The target was a DUF5625 domain-containing protein from Pseudomonadota, and the sequence used may represent a single domain of it.

Target sequence: MASAVVLLGVAWQLACSDSSQVPEVLASASLPMARAGASARIDFTVTQAHLATRRRLMVALDFPQTQDGKLEDSLLQQDVPVALDVVLVQNGQLIAIPIQDYRALLEPSRGRANSDVVNLHLYGHDGSTSSGVLAGFYPPQAGHYTATVRTIQDQPRFAGIRTTVKIVPFYNTGE

Starting binder, a nanobody (VHH) of 113 residues: DVQLVESGGGLVQPGGSLRLSCAASESIANINSLAWYRQGPGEQRELVAVIFSSGFTAYADSVKGRFTISRDNAKNMVYLLMSNLRPEDTAVYYCNRINADPWGQGTQVTVSS

Predicted starting complex, target first:
């Protein structure tokens, strides 16, 4: 299990022994997952400071941790496909960003990850929130980005569950 | 798996208009984004317009306000309406999904007095 490092001034006052940190969220939007045809548009800015870290970004999908764990277990066994695209506008030009599905995110040598359909995978949890991952990408430049996510299959097991798509840094959680 | 075929190019005078069409071989309803690219003489191919399944569009600055991308999922068509054309819009125009191979033949647009 990876631990976040607390580097904020407030965190300095709290001591490093309890240093769990939520990764910086660049942007988020609601995306109901129960029915096909739902969509979310997520506008976000990548800064020069982020580029300096050389860190990939992840398109995450969070939902409240379920009491019986059945939704989470089902994500290990059943595909939950969504459509995803990311574009950058820079110097008046549009740039399409190659998307890495979960498998390509973990094993980049598995060929090129130019996919507009990805599957949701469980990434982790923190006791109250289950965190999924849809995809990752390398931001090639600072600038303004737009991601669009669309559900393409009914998933009734998500009925009544609030789900949030987030753009966050990708962490290697230990290999 | 989905083939996209461009048409509607031609010779037009500066300030003129053209509508490019892109016919899909199958339903485009499940395709999240569709785009027009262009490649001018001696230039790299560039993305000029994109339309998402949500209906949201984005444009390169060089064409913003002059070009309009649209999609008709019922007809499996993508369109690019080009107005107030300039000589620098001369290019082969391609329709494709974002980040997809292979490319079609494209359709030539030539803007010349």
């Amino acid at each position: 299990m990876a631990s976040a490092v607390v580097l904020l001034g407030v965190a300095w006052q709290l001591a490093c022994s309890d240093s769990s940190q939520v990764p910086e969220v660049l942007a988020s939007a609601s995306l109901p997952m129960a029915r096909a045809g739902a969509s979310a548009r997520i506008d976000f800015t990548v800064t020069q400071a982020h580029l300096a870290t050389r860190r990939r970004l992840m398109v995450a999908l969070d939902f409240p941790q379920t009491q019986d764990g059945k939704l989470e277990d089902s994500l290990l066994q059943q595909d939950v496909p969504v459509a995803l695209d990311v574009v950058l506008v820079q110097n008046g030009q549009l740039i399409a960003i190659p998307i890495q599905d979960y498998r390509a995110l973990l094993e980049p040598s598995r060929g090129r990850a130019n996919s507009d359909v990805v599957n949701l995978h469980l990434y982790g949890h923190d006791g109250s929130t289950s965190s999924g991952v849809l995809a990752g990408f390398y931001p090639p430049q600072a600038g303004h980005y737009t991601a669009t996510v669309r559900t393409i299959q009914d998933q009734p097991r998500f009925a009544g569950i609030r789900t949030t798509v987030k753009i966050v840094p990708f962490y290697n959680t230990g290999e | 798996d989905v083939q996209l075929v461009e048409s509607g190019g031609g010779l037009v005078q500066p300030g003129g208009s053209l509508r490019l069409s892109c016919a899909a071989s199958e339903s485009i309803a499940n395709i999240n984004s569709l785009a027009w690219y262009r490649q001018g003489p001696g230039e790299q191919r560039e993305l000029v317009a994109v339309i998402f399944s949500s209906g949201f569009t984005a444009y390169a600055d060089s064409v913003k306000g002059r070009f309009t991308i649209s999609r008709d999922n019922a007809k499996n068509m993508v369109y690019l309406l080009m107005s107030n054309l300039r000589p620098e819009d001369t290019a082969v125009y391609y329709c494709n999904r974002i980040n997809a191979d292979p490319w079609g033949q494209g359709t030539q647009v030539t803007v010349s007095s």

The site covered a stretch of target strands, including R41, A83, D85, V87, L94, A96, T146, T148 and R150, and loops carrying G92, R112 and N114 to D116. Numbering runs sequentially along each chain and follows no antibody scheme. All structures were modeled, and the effects on binding were estimated from them without any experimental test.

In the starting nanobody, N32 and S33 of CDR1 hydrogen-bonded to target D85. In CDR2, F52 lay against target D85, V87 and T148, and F56 against target R41 and T146. In CDR3, R97 formed a salt bridge with target D116, while I98 and N99 rested on target A96. This design was the first template, meaning the best design so far, from which each variant was made.

A100S, in CDR3, left computed binding about the same. Neither alanine nor serine kept a steady contact with the target, so the added hydroxyl apparently found no partner. The change was not kept.

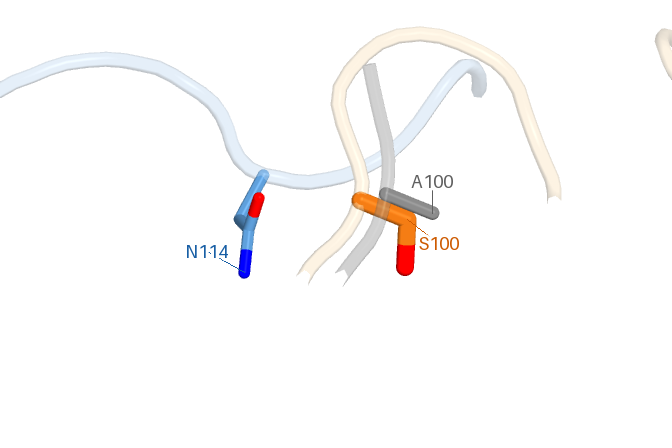
A100S near target N114, with the old side chain in gray, the new one in orange and the target in blue. These views use one predicted model apiece and draw its polar contacts as dashes; a bond that most other predictions lack is treated as absent in the text.

With N32P in CDR1 and I98T in CDR3, computed binding went down sharply, and the nanobody could not be placed reliably on the target. Binder N32 had hydrogen-bonded to target D85 and T148 through an amide that proline lacks, and threonine offered target A96 less hydrocarbon than isoleucine. Either change could have been responsible.

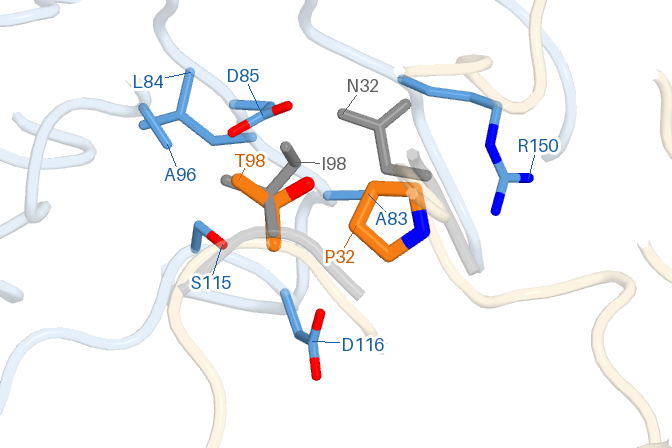
N32P and I98T among target A83, D85, A96 and D116.

N32I, paired with Y59L in CDR2, also sent computed binding far down. The isoleucine lay against target A83, T148, V149 and R150 but made none of the asparagine's hydrogen bonds. Binder position 59 only grazed target L94 with either residue, so the lost polar bonds seemed the likelier cause.

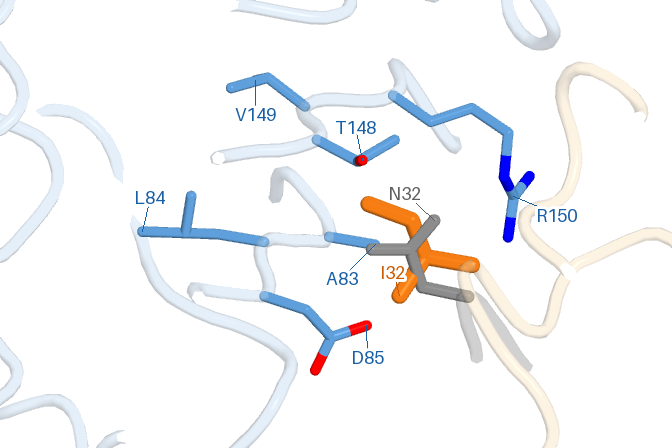
N32I beside target A83, D85, T148 and R150.

F56Q, in CDR2, made computed binding go up. The glutamine gave up the ring's contact with target T146 but stayed against target R41 and hydrogen-bonded to it, plausibly because an amide oxygen is a good acceptor for arginine. Binder F52 shifted from target D85 and V87 toward T146, and the backbone of binder A29 gained a hydrogen bond to target R150. This variant became the template.

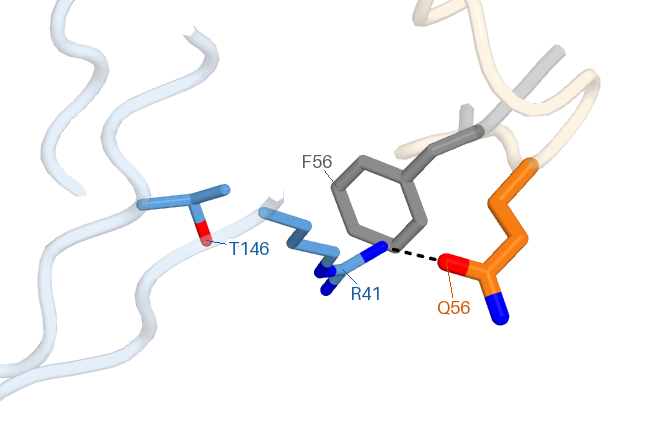
F56Q with target R41 and T146.

When N30D in CDR1 was combined with Q56W and I98N, computed binding went down steeply. Tryptophan covered target R41 and T146 without the glutamine's hydrogen bond. Binder I98, which in this template touched target D85, V87 and A96, gave way to an asparagine bonded to the backbone of target S115, while binder D30 bonded to target R150 through its own backbone. The loss of nonpolar packing at position 98 may have mattered, though it was not isolated.

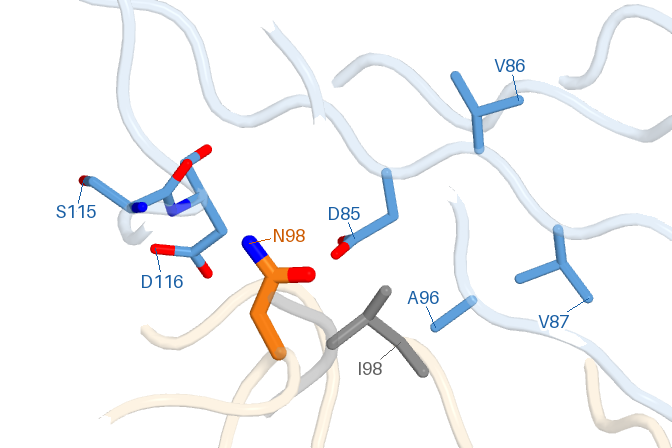
I98N with target D85, V87, A96 and S115.

A100R alone took computed binding a long way down. The alanine had only brushed target N114, whereas the arginine formed a salt bridge with target D116. However, binder I98 lost target V87, and binder N99 lost its backbone hydrogen bond with target S115. In this template, the new charge pair may have come at the cost of the fit of CDR3.

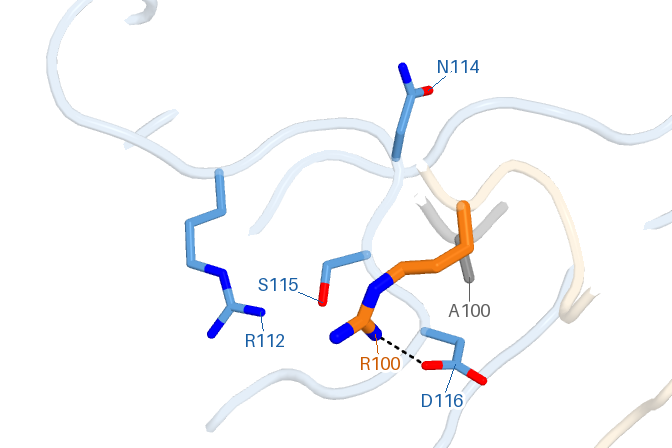
A100R beside target R112, N114, S115 and D116.

The pair S33E and R97I drove computed binding far down and left no dependable model of the complex. Binder S33 had hydrogen-bonded to target D85, which a glutamate would be expected to repel. Isoleucine, for its part, could not replace the salt bridge from binder R97 to target D116.

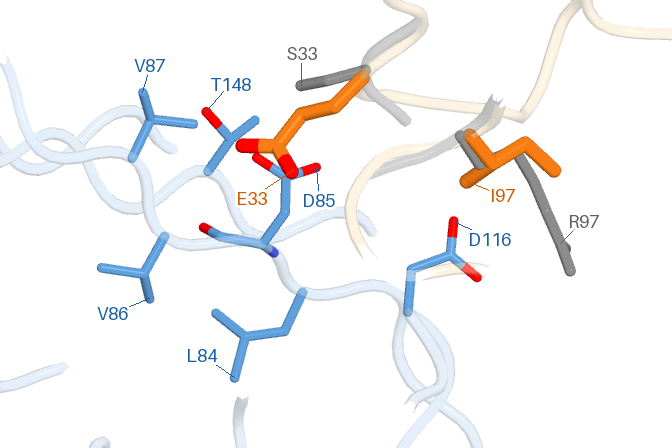
S33E and R97I, overlaid on the template's pose, near target D85 and D116.

With S33K, F52E and N99K, computed binding again went down heavily, and the nanobody's position became uncertain. In the template, the small S33 bonded to target D85, F52 lay on target T146, and N99 bonded to the backbone of target I97 and S115. Long, charged side chains may have fitted these places poorly, but their effects could not be separated.

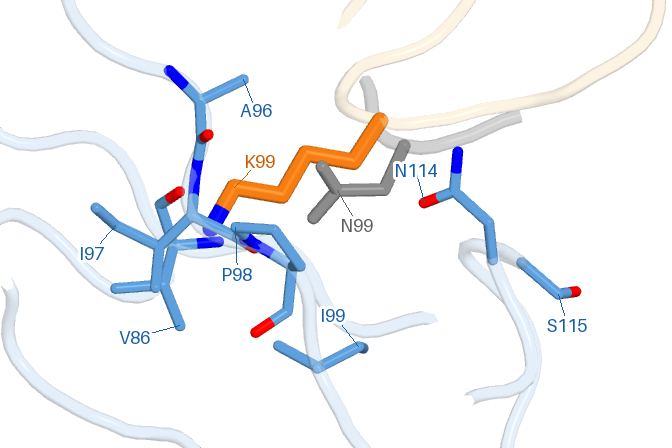
N99K, overlaid on the template's pose, near target A96, I97 and S115.

S54N and A58L in CDR2, together with D101T in CDR3, left computed binding essentially level. Leucine reached target V87 as well as L94, the asparagine only skimmed target S39, and the threonine had no lasting contact. Meanwhile binder I98 lost target V87 and binder N99 lost its bond to target S115, so gains and losses may have canceled. The F56Q design remained the template.

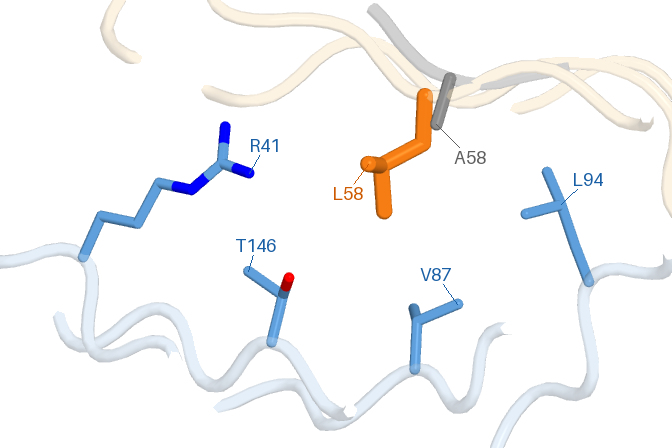
A58L with target R41, V87, L94 and T146.

After I98L alone, computed binding went down. Leucine kept target D85 and A96 but not V87, and the backbone bond between binder N99 and target S115 disappeared. Since the two side chains are the same size, their different branching probably affected how this version of the loop sat.

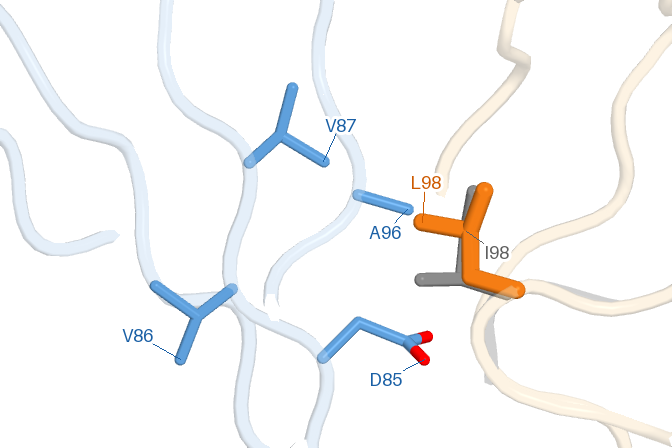
I98L against target D85, V87 and A96.

N32E brought computed binding sharply down, with no trustworthy placement of the nanobody. The asparagine had fitted against target A83 and T148 and bonded to target D85 and the T148 backbone. Glutamate is longer, cannot donate hydrogen bonds from its charged side chain and would put negative charge beside that aspartate. As a single change, this was the most direct evidence that binder N32 mattered.

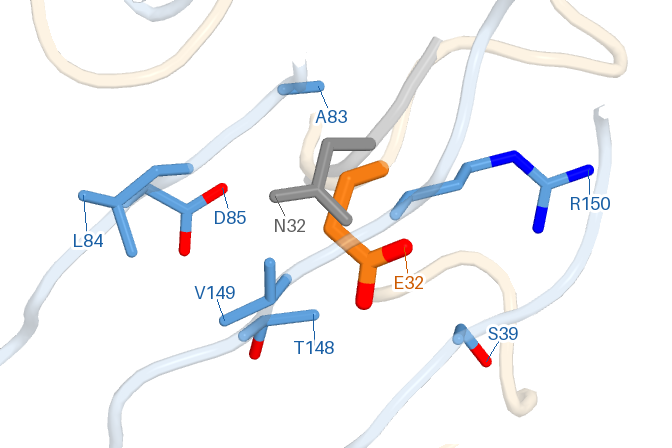
N32E, overlaid on the template's pose, near target A83, D85 and T148.

For I98F, computed binding also went far down, and no bound arrangement could be predicted with confidence. The isoleucine had nestled against target D85, V87 and A96, where a rigid aromatic ring was probably too bulky.

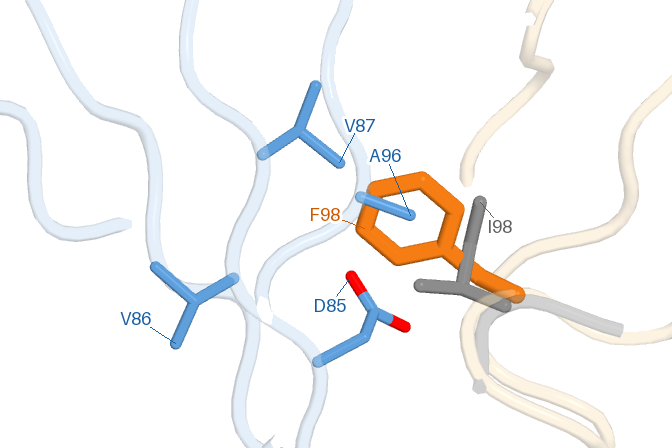
I98F, overlaid on the template's pose, near target D85, V87 and A96.

Combining N32I, R97I and N99D pushed computed binding steeply down and left the complex poorly defined. These changes removed the amide that bonded to target D85, the charge that paired with target D116 and the amide that bonded to the backbone of target I97. They also made CDR3 more negative, which probably suited this acidic patch badly.

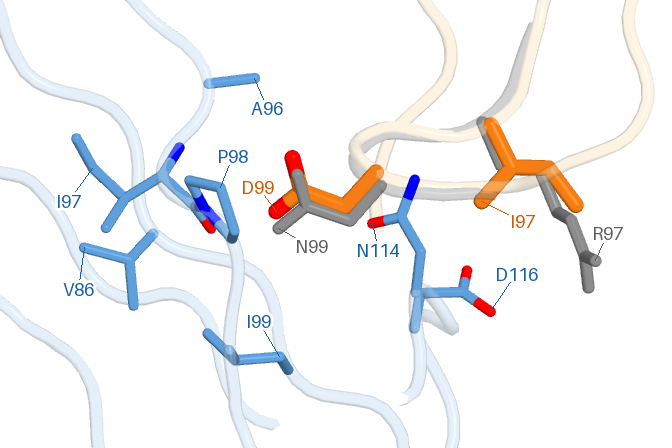
N99D and R97I, overlaid on the template's pose, near target I97, N114 and D116.

Combining Q56Y, I98L and A100R made computed binding go up. The arginine now formed a salt bridge with target D85, lay along target N114, S115 and D116, and hydrogen-bonded to the S115 backbone. Leucine held target D85, V87 and A96, tyrosine rested on target R41, and binder N32 traded some contact with target T148 for contact with D116.

Both I98L and A100R had lowered computed binding on their own. Together they may have let CDR3 settle differently, with the arginine reaching another aspartate, although a contribution from Q56Y could not be excluded. All three changes were carried into the new template.

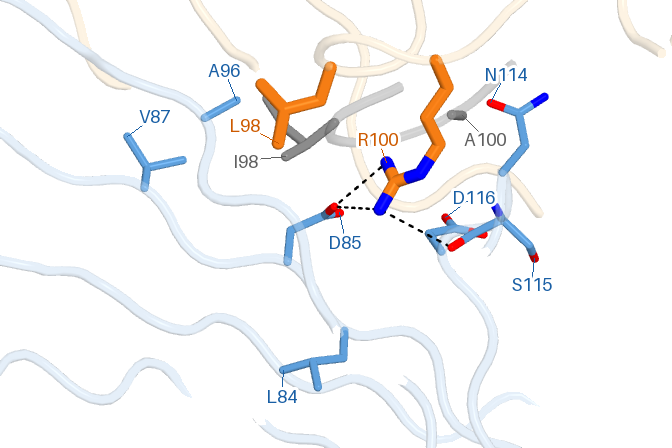
A100R and I98L among target D85, V87, A96, N114, S115 and D116.

With A58L and D101T, computed binding went up. Leucine extended the alanine's contact with target L94 to V87, covering more of a hydrophobic patch. Threonine kept the backbone hydrogen bond that binder D101 made to target N114 in this template and added another to the same residue. These changes had made no clear difference earlier alongside S54N, so the altered CDR3 may have been what brought position 101 into reach. Both were kept in the template.

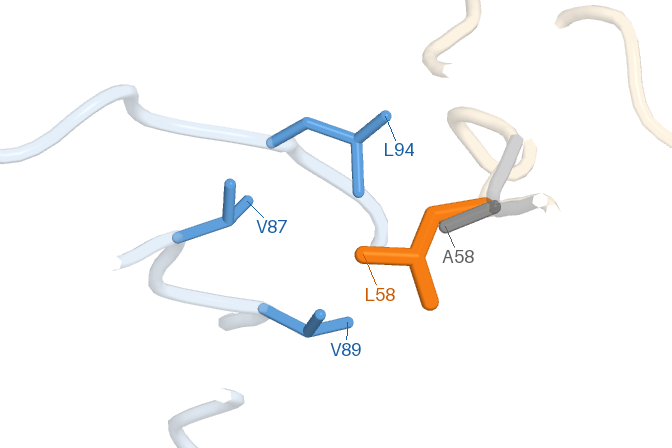
A58L beside target V87, V89 and L94.

S33T with Y59W left computed binding about where it was. Threonine touched and hydrogen-bonded to target D85 as serine had, and tryptophan, like tyrosine, made only glancing contact with target L94. Neither change was adopted.

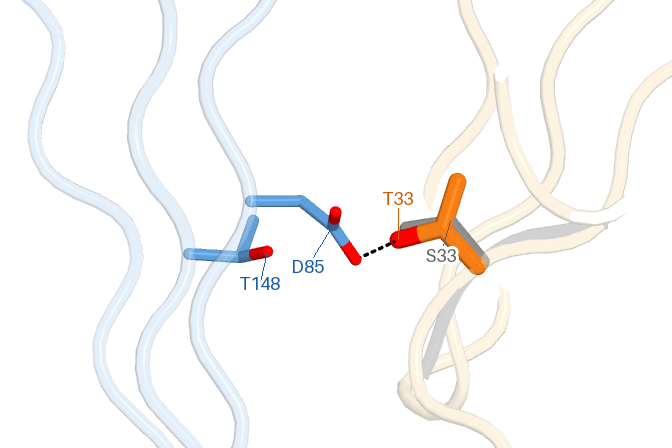
S33T with target D85 and T148.

N32D, F52L and Y56K together sent computed binding far down, and the nanobody had no well-defined position. Aspartate would face target D85 and D116, and lysine would face target R41, setting like charges together in both places. Leucine also removed the ring that had covered target V87 and T148. Any of these could have contributed.

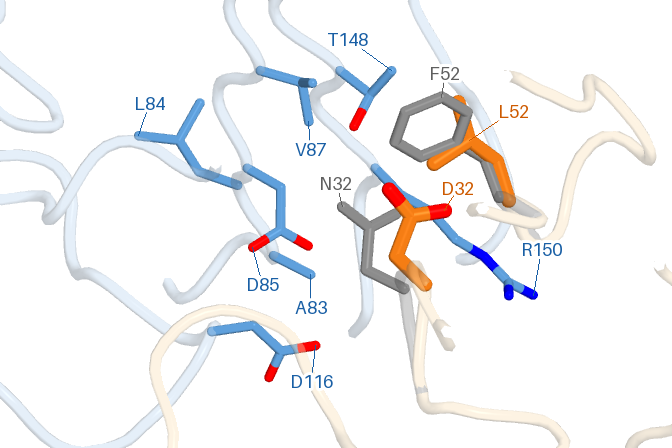
N32D and F52L, overlaid on the template's pose, near target D85, V87, D116 and T148.

With S33T alone, computed binding held roughly steady. The hydroxyl still bonded to target D85, and binder F52 gained a contact with target T146 to no evident benefit. The extra methyl group seemed to be tolerated, and the template kept its serine.

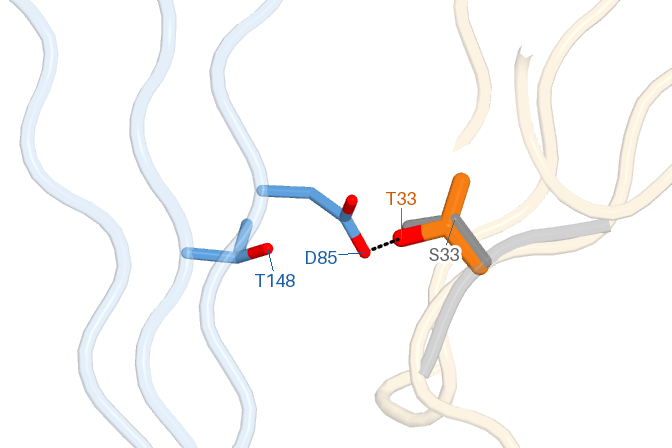
S33T as a single change, beside target D85 and T148.

The best design overall carried F56Y (by way of glutamine), A58L, I98L, A100R and D101T. Its computed binding was far above that of the starting nanobody, and its interface was predicted with confidence.

Final sequence: DVQLVESGGGLVQPGGSLRLSCAASESIANINSLAWYRQGPGEQRELVAVIFSSGYTLYADSVKGRFTISRDNAKNMVYLLMSNLRPEDTAVYYCNRLNRTPWGQGTQVTVSS

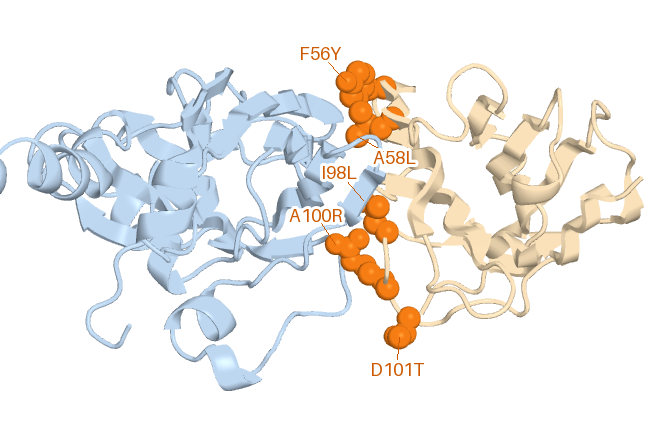
The whole final complex, with the target in pale blue, the binder in pale orange and the side chains that differ from the start as orange spheres.

Taken together, the predictions favored a binder organized around target D85 and D116. In CDR1, that meant asparagine at 32 and a small hydroxyl side chain, serine or threonine, at 33. In CDR3, it meant arginine at 97 for target D116 and a medium-sized aliphatic residue at 98 for target V87 and A96. Arginine at 100 was favored only in the company of binder L98 and Y56, where it reached target D85. On that background, binder L58 on target V87 and L94 and binder T101 at target N114 helped as a pair. Target R41 was suited by glutamine at binder position 56, or by tyrosine in the final combination, and every improved design retained F52.

The predictions disfavored acidic or nonpolar replacements for binder N32 and an aromatic ring at 98, along with combinations that put a charge at 33 or 99 or removed R97. A new salt bridge was not enough by itself: added contacts appeared to raise computed binding when the neighboring CDR3 residues could keep their packing against the target.